# Shaping a helical minibinder against a PEP-CTERM protein

The target was a PEP-CTERM protein-sorting domain-containing protein from Oxalobacteraceae, possibly a single domain of it: MAAALTATQAGAAPISLQGSTITGTYNGSAEGMLGLDHLFQPEPGSNITTIDPNGYEEVEFLSADTLFAFDFSATGRLTVTLNALEAPLGNYRALFDFGSGLAQRIGSFTLDDTSGIGTLPVLSVINEHAIAIDLSTVTWNDAFSGFSAQIGAAAEVPEPGSAGLALAGLAGLALARRRKSAAQR

The starting design was a 65-residue minibinder: SEEVREMLKELIRLFQKIKENKTEETMQEHIDFFEETKEKAEKVGDKKILNALKLAQFIFNRVTR

This is the structural model for those sequences.
Amino acid sequence: MAAALTATQAGAAPISLQGSTITGTYNGSAEGMLGLDHLFQPEPGSNITTIDPNGYEEVEFLSADTLFAFDFSATGRLTVTLNALEAPLGNYRALFDFGSGLAQRIGSFTLDDTSGIGTLPVLSVINEHAIAIDLSTVTWNDAFSGFSAQIGAAAEVPEPGSAGLALAGLAGLALARRRKSAAQR
Amino acid sequence: SEEVREMLKELIRLFQKIKENKTEETMQEHIDFFEETKEKAEKVGDKKILNALKLAQFIFNRVTR
């Protein structure tokens, strides 16, 4: 019924991470996150990786304790995998910053496929270019189980003039949109 | 697959043996089993398993240099 409206849905618009440079930290430490661009070596700058748009799905980061692998897709999907036989009870928090150069603002970060875990992680949007994941509560169904989550673009904040027209239930404020439609051939 | 997942678990156990007692024998055992696991994982085509094998290789190379 609302197929055309869902095609224009603003609040869940896909985000592109293609070519993005990601800076990760683990438990507040840059040294705690090891990136693909440095072949996961514990060296300065290893916590920074650029998504290769022509690469296969690859893990971009490994936590330095080797427990968690983080795989970002160009479309904003994050897959987190337990890279171990088990995860000991402990504090496990990752933060990924895409920088102010990210073309779209991050507005959401929501779980998708959780079939490989029991207790869920806590996901946060830190700001328009950064997300955080608290894995401390996660129960993993088996070694190498995982879950996925989706990063989404923020909806454009309507201007009072233009946004007032998006609030169409407010008596006759849709005139600007009608004028734009009438200007079409 | 479940079979390849179990092989990955055994690969990690062998790696822990190497960390505890590195010998030519334990190194060769790990290398042989890694190649066997890789061959099976490639036939299955499970991307998560293949990524786990890439990580295992990087970790192994780092520890055994």
């Amino acid at each position: 019924m609302a197929a055309a409206l869902t095609a224009t849905q603003a609040g869940a618009a896909p985000i592109s991470l293609q070519g993005s440079t990601i800076t990760g930290t683990y438990n507040g430490s840059a040294e705690g996150m090891l990136g693909l661009d440095h072949l996961f070596q514990p060296e300065p700058g290893s916590n920074i990786t650029t998504i290769d748009p022509n690469g296969y799905e690859e893990v971009e980061f490994l936590s330095a304790d080797t427990l968690f692998a983080f795989d970002f897709s160009a479309t904003g999907r994050l897959t987190v995998t337990l890279n171990a036989l088990e995860a000991p009870l402990g504090n496990y928090r990752a933060l990924f910053d895409f920088g102010s150069g990210l073309a779209q603002r991050i507005g959401s970060f929501t779980l998708d496929d959780t079939s490989g875990i029991g207790t869920l992680p806590v996901l946060s949007v830190i700001n328009e270019h950064a997300i955080a994941i608290d894995l401390s509560t996660v129960t993993w169904n088996d070694a190498f189980s995982g879950f996925s989550a989706q990063i989404g673009a923020a909806a454009e904040v309507p201007e009072p003039g233009s946004a007032g027209l998006a609030l169409a239930g407010l008596a006759g404020l849709a005139l600007a949109r009608r004028r734009k439609s009438a200007a079409q051939r | 697959s479940e079979e390849v997942r179990e092989m990955l678990k055994e690969l990690i156990r062998l790696f822990q043996k190497i960390k505890e007692n590195k010998t030519e024998e334990t190194m060769q055992e790990h290398i042989d089993f890694f190649e066997e696991t890789k061959e099976k994982a490639e036939k299955v085509g499970d991307k998560k398993i293949l990524n786990a094998l890439k990580l295992a290789q990087f970790i192994f190379n780092r520890v055994t240099r």

The site combined strands and loops. Binder helix 1 faced target L85, D142, A143 and F144, while helix 3 lay across target L39, F40, V59, L62 and T66, near the acidic E57 and E58.

Each round made one or two substitutions in the template, meaning the best design so far. Substituted residues always belong to the binder. All structures and binding effects here were computed rather than measured, and may be mistaken.

## Helix 3 and the hydrophobic patch

Round 1 tried I59M, at an isoleucine that rested against target L62 and T66. The variant ranked far better and became the template. M59 kept only the T66 contact, so the contacts alone do not explain the gain. A flexible, unbranched side chain may have fitted more easily.

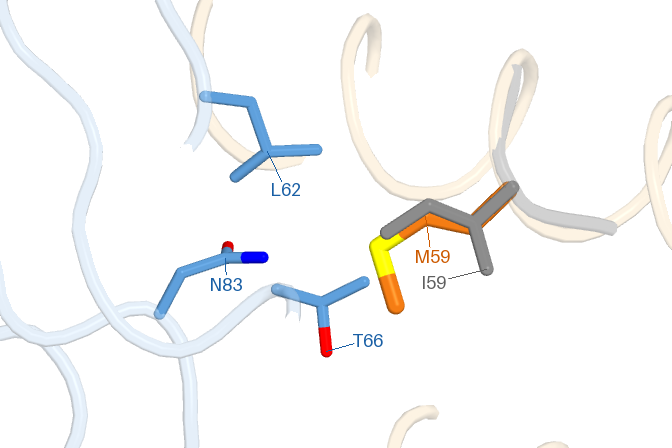
I59M beside target L62, T66 and N83, with the old side chain gray, the new one orange and target residues blue. Only one of the repeated predictions is pictured each time, with dashes for its possible hydrogen bonds; the text counts only contacts that most of the models share.

Round 2 paired L55P/R65K. L55 sat against target F40, V59 and L62, and the terminal R65 hydrogen-bonded to target Q41. The pair was predicted to weaken binding greatly, and the binder could no longer be placed reliably. Proline is the likelier culprit, since it disrupts helices and offers less hydrophobic surface, but it was not tested alone.

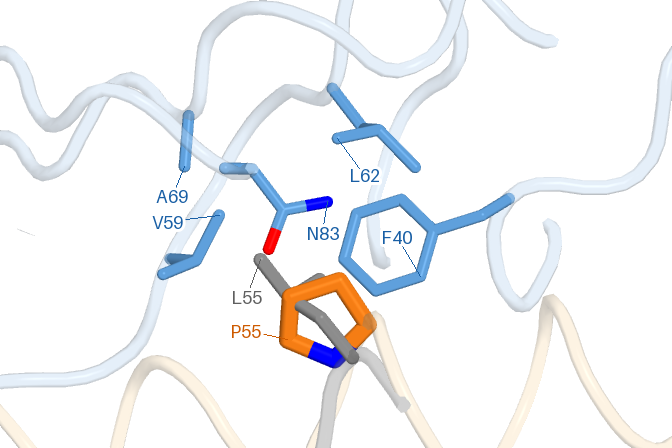
L55P among target F40, V59, L62, A69 and N83.

## Helix 1 and the start of helix 3

In round 3, R13H/K47R changed an arginine that grazed target L85 and a lysine lying against target E57. This scored far below the template, with no dependable model of the complex. Histidine's shorter reach or arginine's bulkier tip could have been responsible.

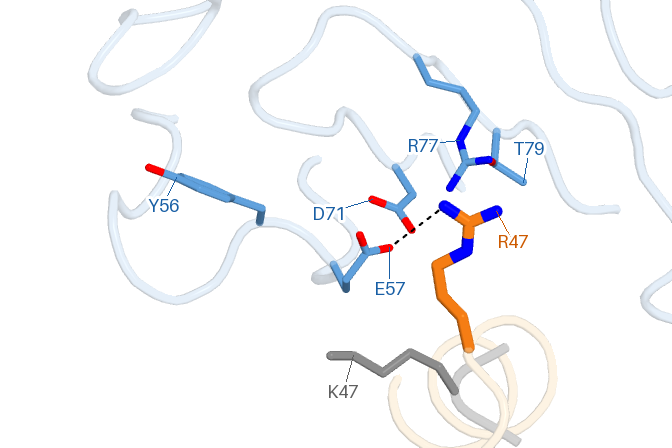
K47R with target Y56, E57, D71, R77 and T79.

Round 4 introduced L8Y/K48Y, where L8 met target F144 and K48 brushed target G146. The calculation strongly disfavored the pair and left the binding arrangement uncertain. Two large rings may have crowded the surface around target F144.

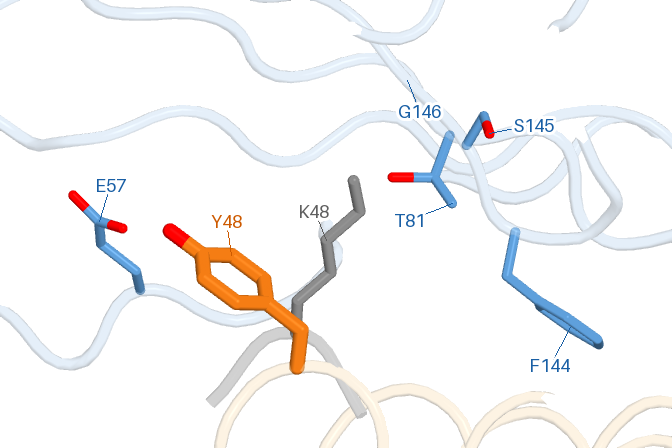
K48Y, laid onto the earlier design's pose, near target E57, T81, F144, S145 and G146.

## Around the rim

F15Y/R65Q came in round 5. F15 had no consistent target contact, while R65 had its hydrogen bond to target Q41. The variant ranked better, and both substitutions were carried forward. Neither new residue touched the target steadily, so the contacts left the gain unexplained, and this round could not credit either one.

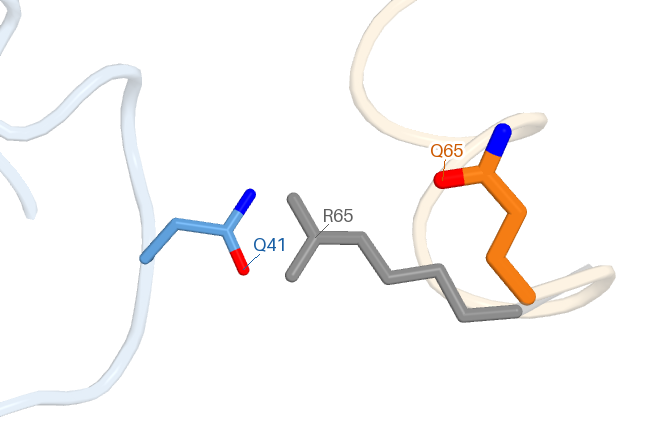
R65Q next to target Q41.

Round 6 tested K54R at a lysine that formed a salt bridge with target E58. The ranking hardly moved, and the template stayed. R54 only skimmed E58, suggesting that the bridge contributed little.

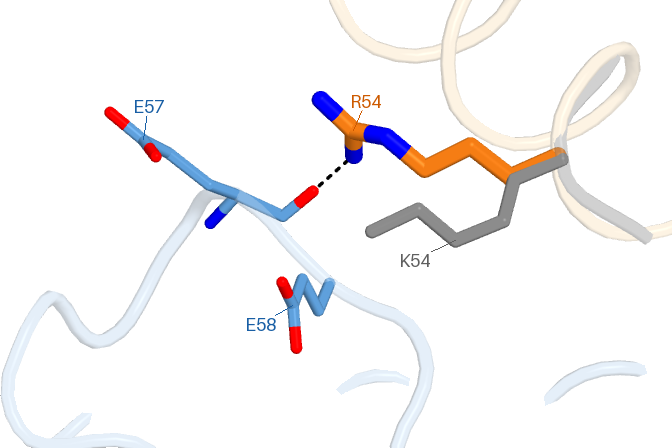
K54R beside target E57 and E58.

In round 7, K48S shortened a lysine that now leaned on target T81. It scored about level with the template and was not kept. Serine made no lasting contact, so the touch on T81 seemed dispensable.

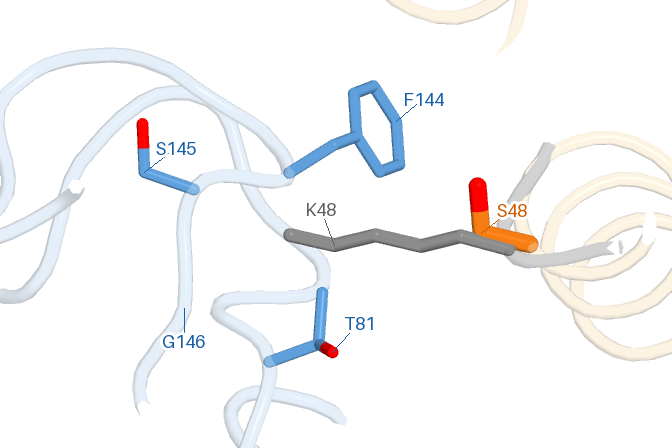
K48S near target T81, F144, S145 and G146.

## The surface around target F144 and L85

Round 8 combined R5Y/Q57K. R5 hydrogen-bonded to the backbone of target A143, and Q57 had no regular partner on the target. This design was predicted to bind more tightly and became the template. Y5 lay against target F144, binder I12 gained contact with target A84, and binder E6 no longer sat near the like-charged target D142. Aromatic packing and reduced repulsion are plausible reasons, although K57 could have helped without a steady contact.

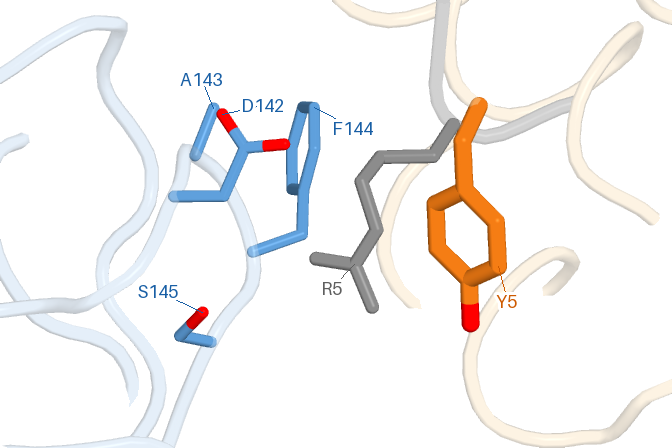
R5Y with target D142, A143, F144 and S145.

Round 9 made L8V/R13K, at residues touching target F144 and L85, respectively. It ranked far worse, and no convincing bound arrangement emerged. Valine is shorter than leucine and less suited to helices, and lysine may not replace arginine's packing. Each position had now appeared in two strongly disfavored pairs, though never alone.

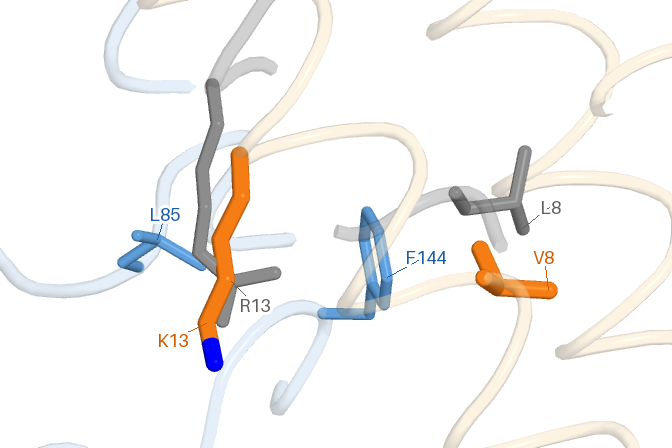
L8V/R13K facing target L85 and F144.

With I12F/M59N, round 10 altered an isoleucine nestled among target A84, L85 and F144 and the methionine on target T66. Predicted binding was much weaker. F12 kept the same partners, and N59 hydrogen-bonded to target N83. Binder L55 picked up target A69, T81 and N83, but binder K48 lost a hydrogen bond to the F144 backbone, N51 left target V59, and K54 lost its salt bridge. Helix 3 may have shifted to accommodate the larger ring, the polar amide or both.

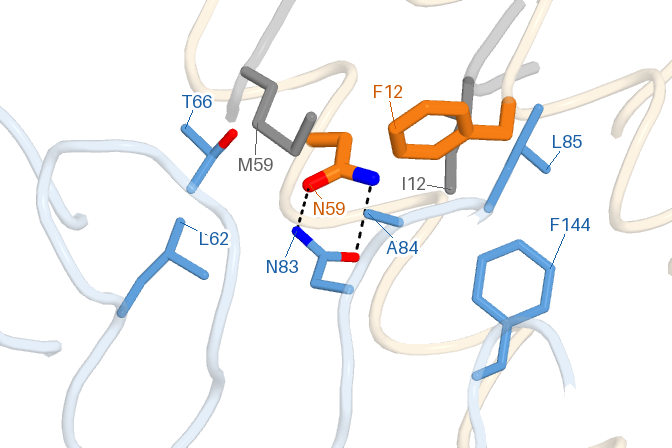
I12F/M59N among target L62, T66, N83, A84, L85 and F144.

## Helix 3 from target F40 to the acidic edge

Round 11 tried F58L, at a ring that covered target L39 and F40. The calculation had no clear preference, so F58 stayed. L58 reached only F40, binder L55 traded target F40 and V59 for N83, the K54 salt bridge disappeared, and binder E6 again approached target D142. A smaller hydrophobic residue apparently sufficed despite these shifts.

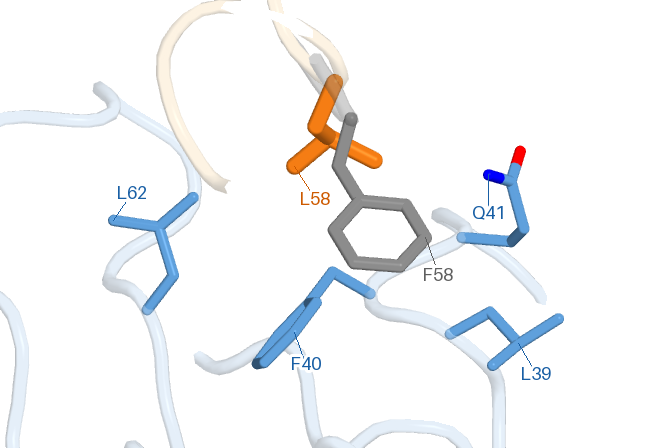
F58L beside target L39, F40, Q41 and L62.

Round 12 applied K47Y/F58P to the same ring and to the lysine on target E57. The result scored far below the template. P58 still touched F40, but Y47 had no stable contact. Binder K48, N51 and K54 lost the same interactions as in round 10, while L55 gained target N83 and R62 gained target L34. Since leucine had been tolerated at 58, helix distortion by proline is a reasonable guess, though Y47 may share the blame.

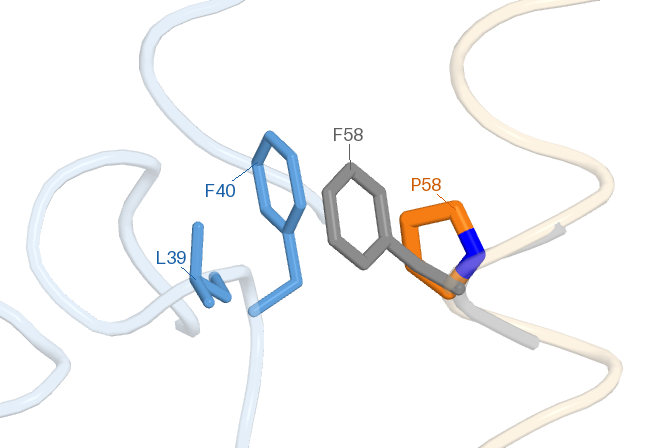
F58P with target L39 and F40.

In round 13, K47L/K54R replaced the lysines facing target E57 and E58. Predicted binding was essentially unchanged, and neither substitution was kept. L47 just brushed E57, and R54 this time formed the salt bridge to E58. A positive charge at 47 therefore seemed optional.

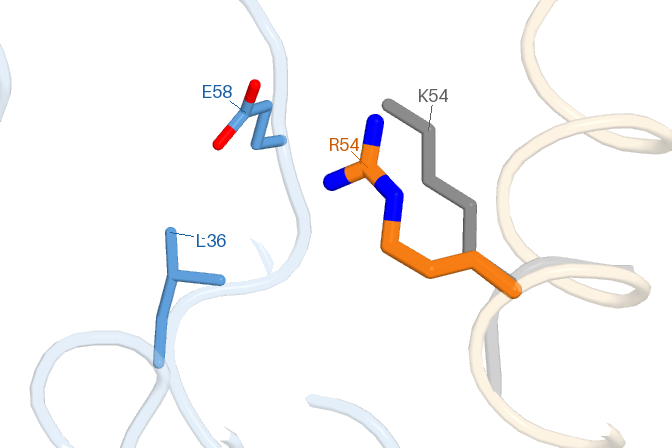
K54R near target L36 and E58.

## Farther along helix 1

Round 14 made the reversal Y15F, at a tyrosine in marginal contact with target T66. It ranked far worse. F15 had no steady contact, binder I12 lost target L85, and binder L55 gained target N83. This isolated the hydroxyl as important in this template and suggested that F15Y had contributed in round 5. With so little direct contact, it may have helped to seat the helices.

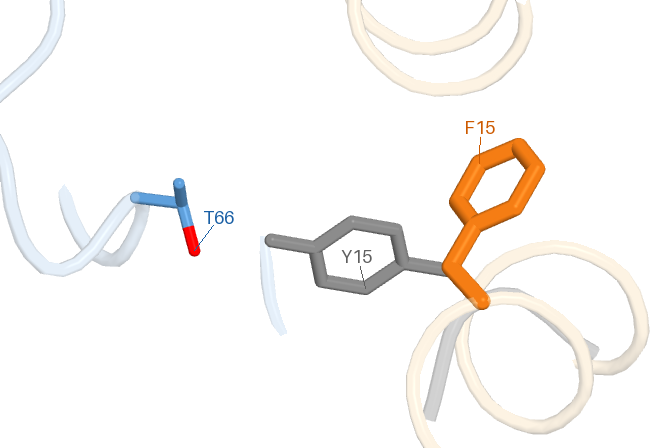
Y15F beside target T66.

Round 15 joined I12L/F58L, changing the residues on target A84, L85 and F144 and on target L39 and F40. The variant ranked alongside the template, which was retained. L12 kept its partners and added target N83, while L58 held only F40. Binder L55 exchanged target V59 for N83, and E6 moved near target D142. Leucine, the same size as isoleucine, probably filled the space at 12 about as well.

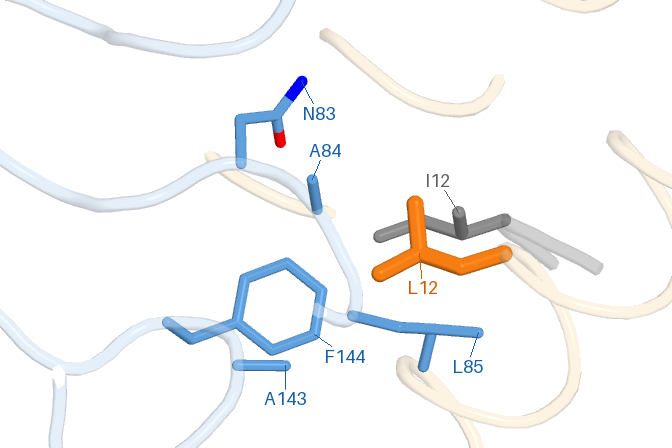
I12L among target N83, A84, L85, A143 and F144.

## Helix 3 beside target E58 and V59

K48F/N51V followed in round 16. K48 lay against target F144 and hydrogen-bonded to its backbone, and N51 touched target V59. The pair was heavily disfavored by the calculation. F48 contacted target T81 and F144 without the hydrogen bond, and V51 stayed on V59, which binder L55 lost. Serine had been tolerated at 48 in an earlier template, so aromatic bulk or valine's poor fit in a helix may have mattered more than the missing bond.

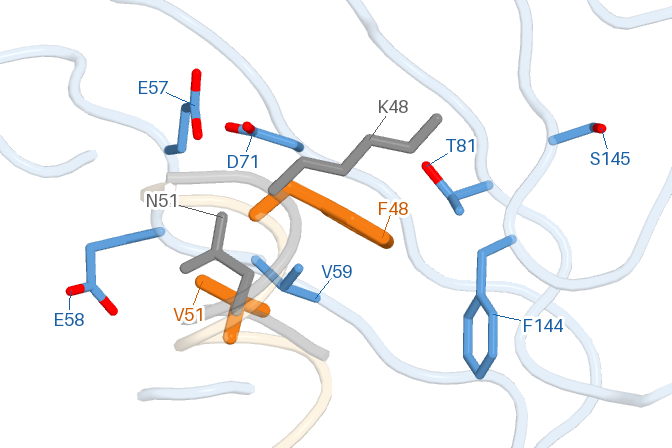
K48F/N51V with target E57, E58, V59, D71, T81, F144 and S145.

Round 17 tested K54Q, removing the charge that paired with target E58. It scored about the same as the template and was not adopted. Q54 only grazed target L36 and E58, again implying that the salt bridge was worth little.

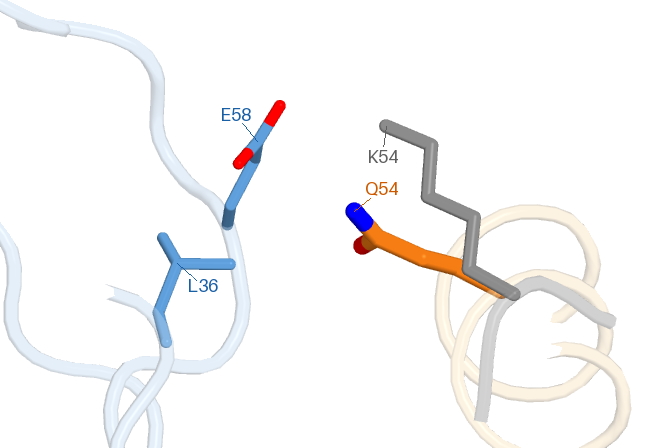
K54Q beside target L36 and E58.

## What this target wants from a binder

The best design was the round 8 template, carrying R5Y/F15Y/Q57K/I59M/R65Q. It ranked far better than the start, and its interface was confidently predicted.

Its sequence was: SEEVYEMLKELIRLYQKIKENKTEETMQEHIDFFEETKEKAEKVGDKKILNALKLAKFMFNRVTQ

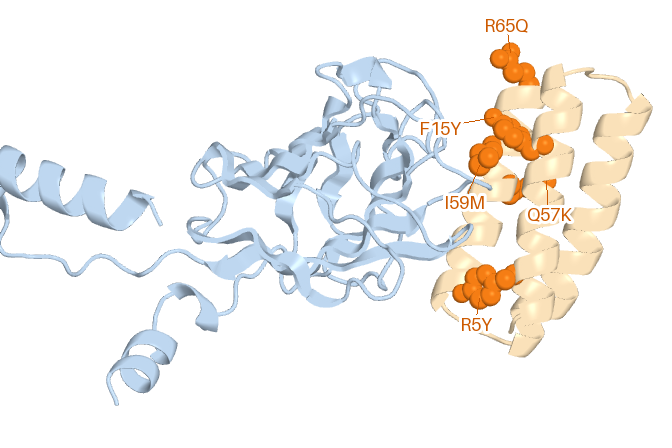
The final complex, with the target pale blue, the binder pale orange and side chains that differ from the start as orange spheres.

The predictions favored a largely hydrophobic interface across two helices. Binder Y5, L8, I12 and A52 gathered around target F144, with isoleucine or leucine acceptable at 12. Binder K9 and R13 lay against target L85, and K9, which was never varied, paired with target D142. On helix 3, the favored arrangement put leucine at 55 against target F40, V59 and L62, phenylalanine or leucine at 58 on F40, and methionine at 59 on T66.

The clearest single-residue preferences were methionine over isoleucine at 59 and tyrosine over phenylalanine at 15. The edge was more permissive, accepting lysine or leucine at 47, lysine or serine at 48, and lysine, arginine or glutamine at 54.

The predictions argued against proline in helix 3, aromatic rings at 47 or 48, replacing L8 or R13, and the combinations I12F/M59N, R13H/K47R and K48F/N51V. All of those warnings came from paired substitutions, so the cost of each individual change remains uncertain.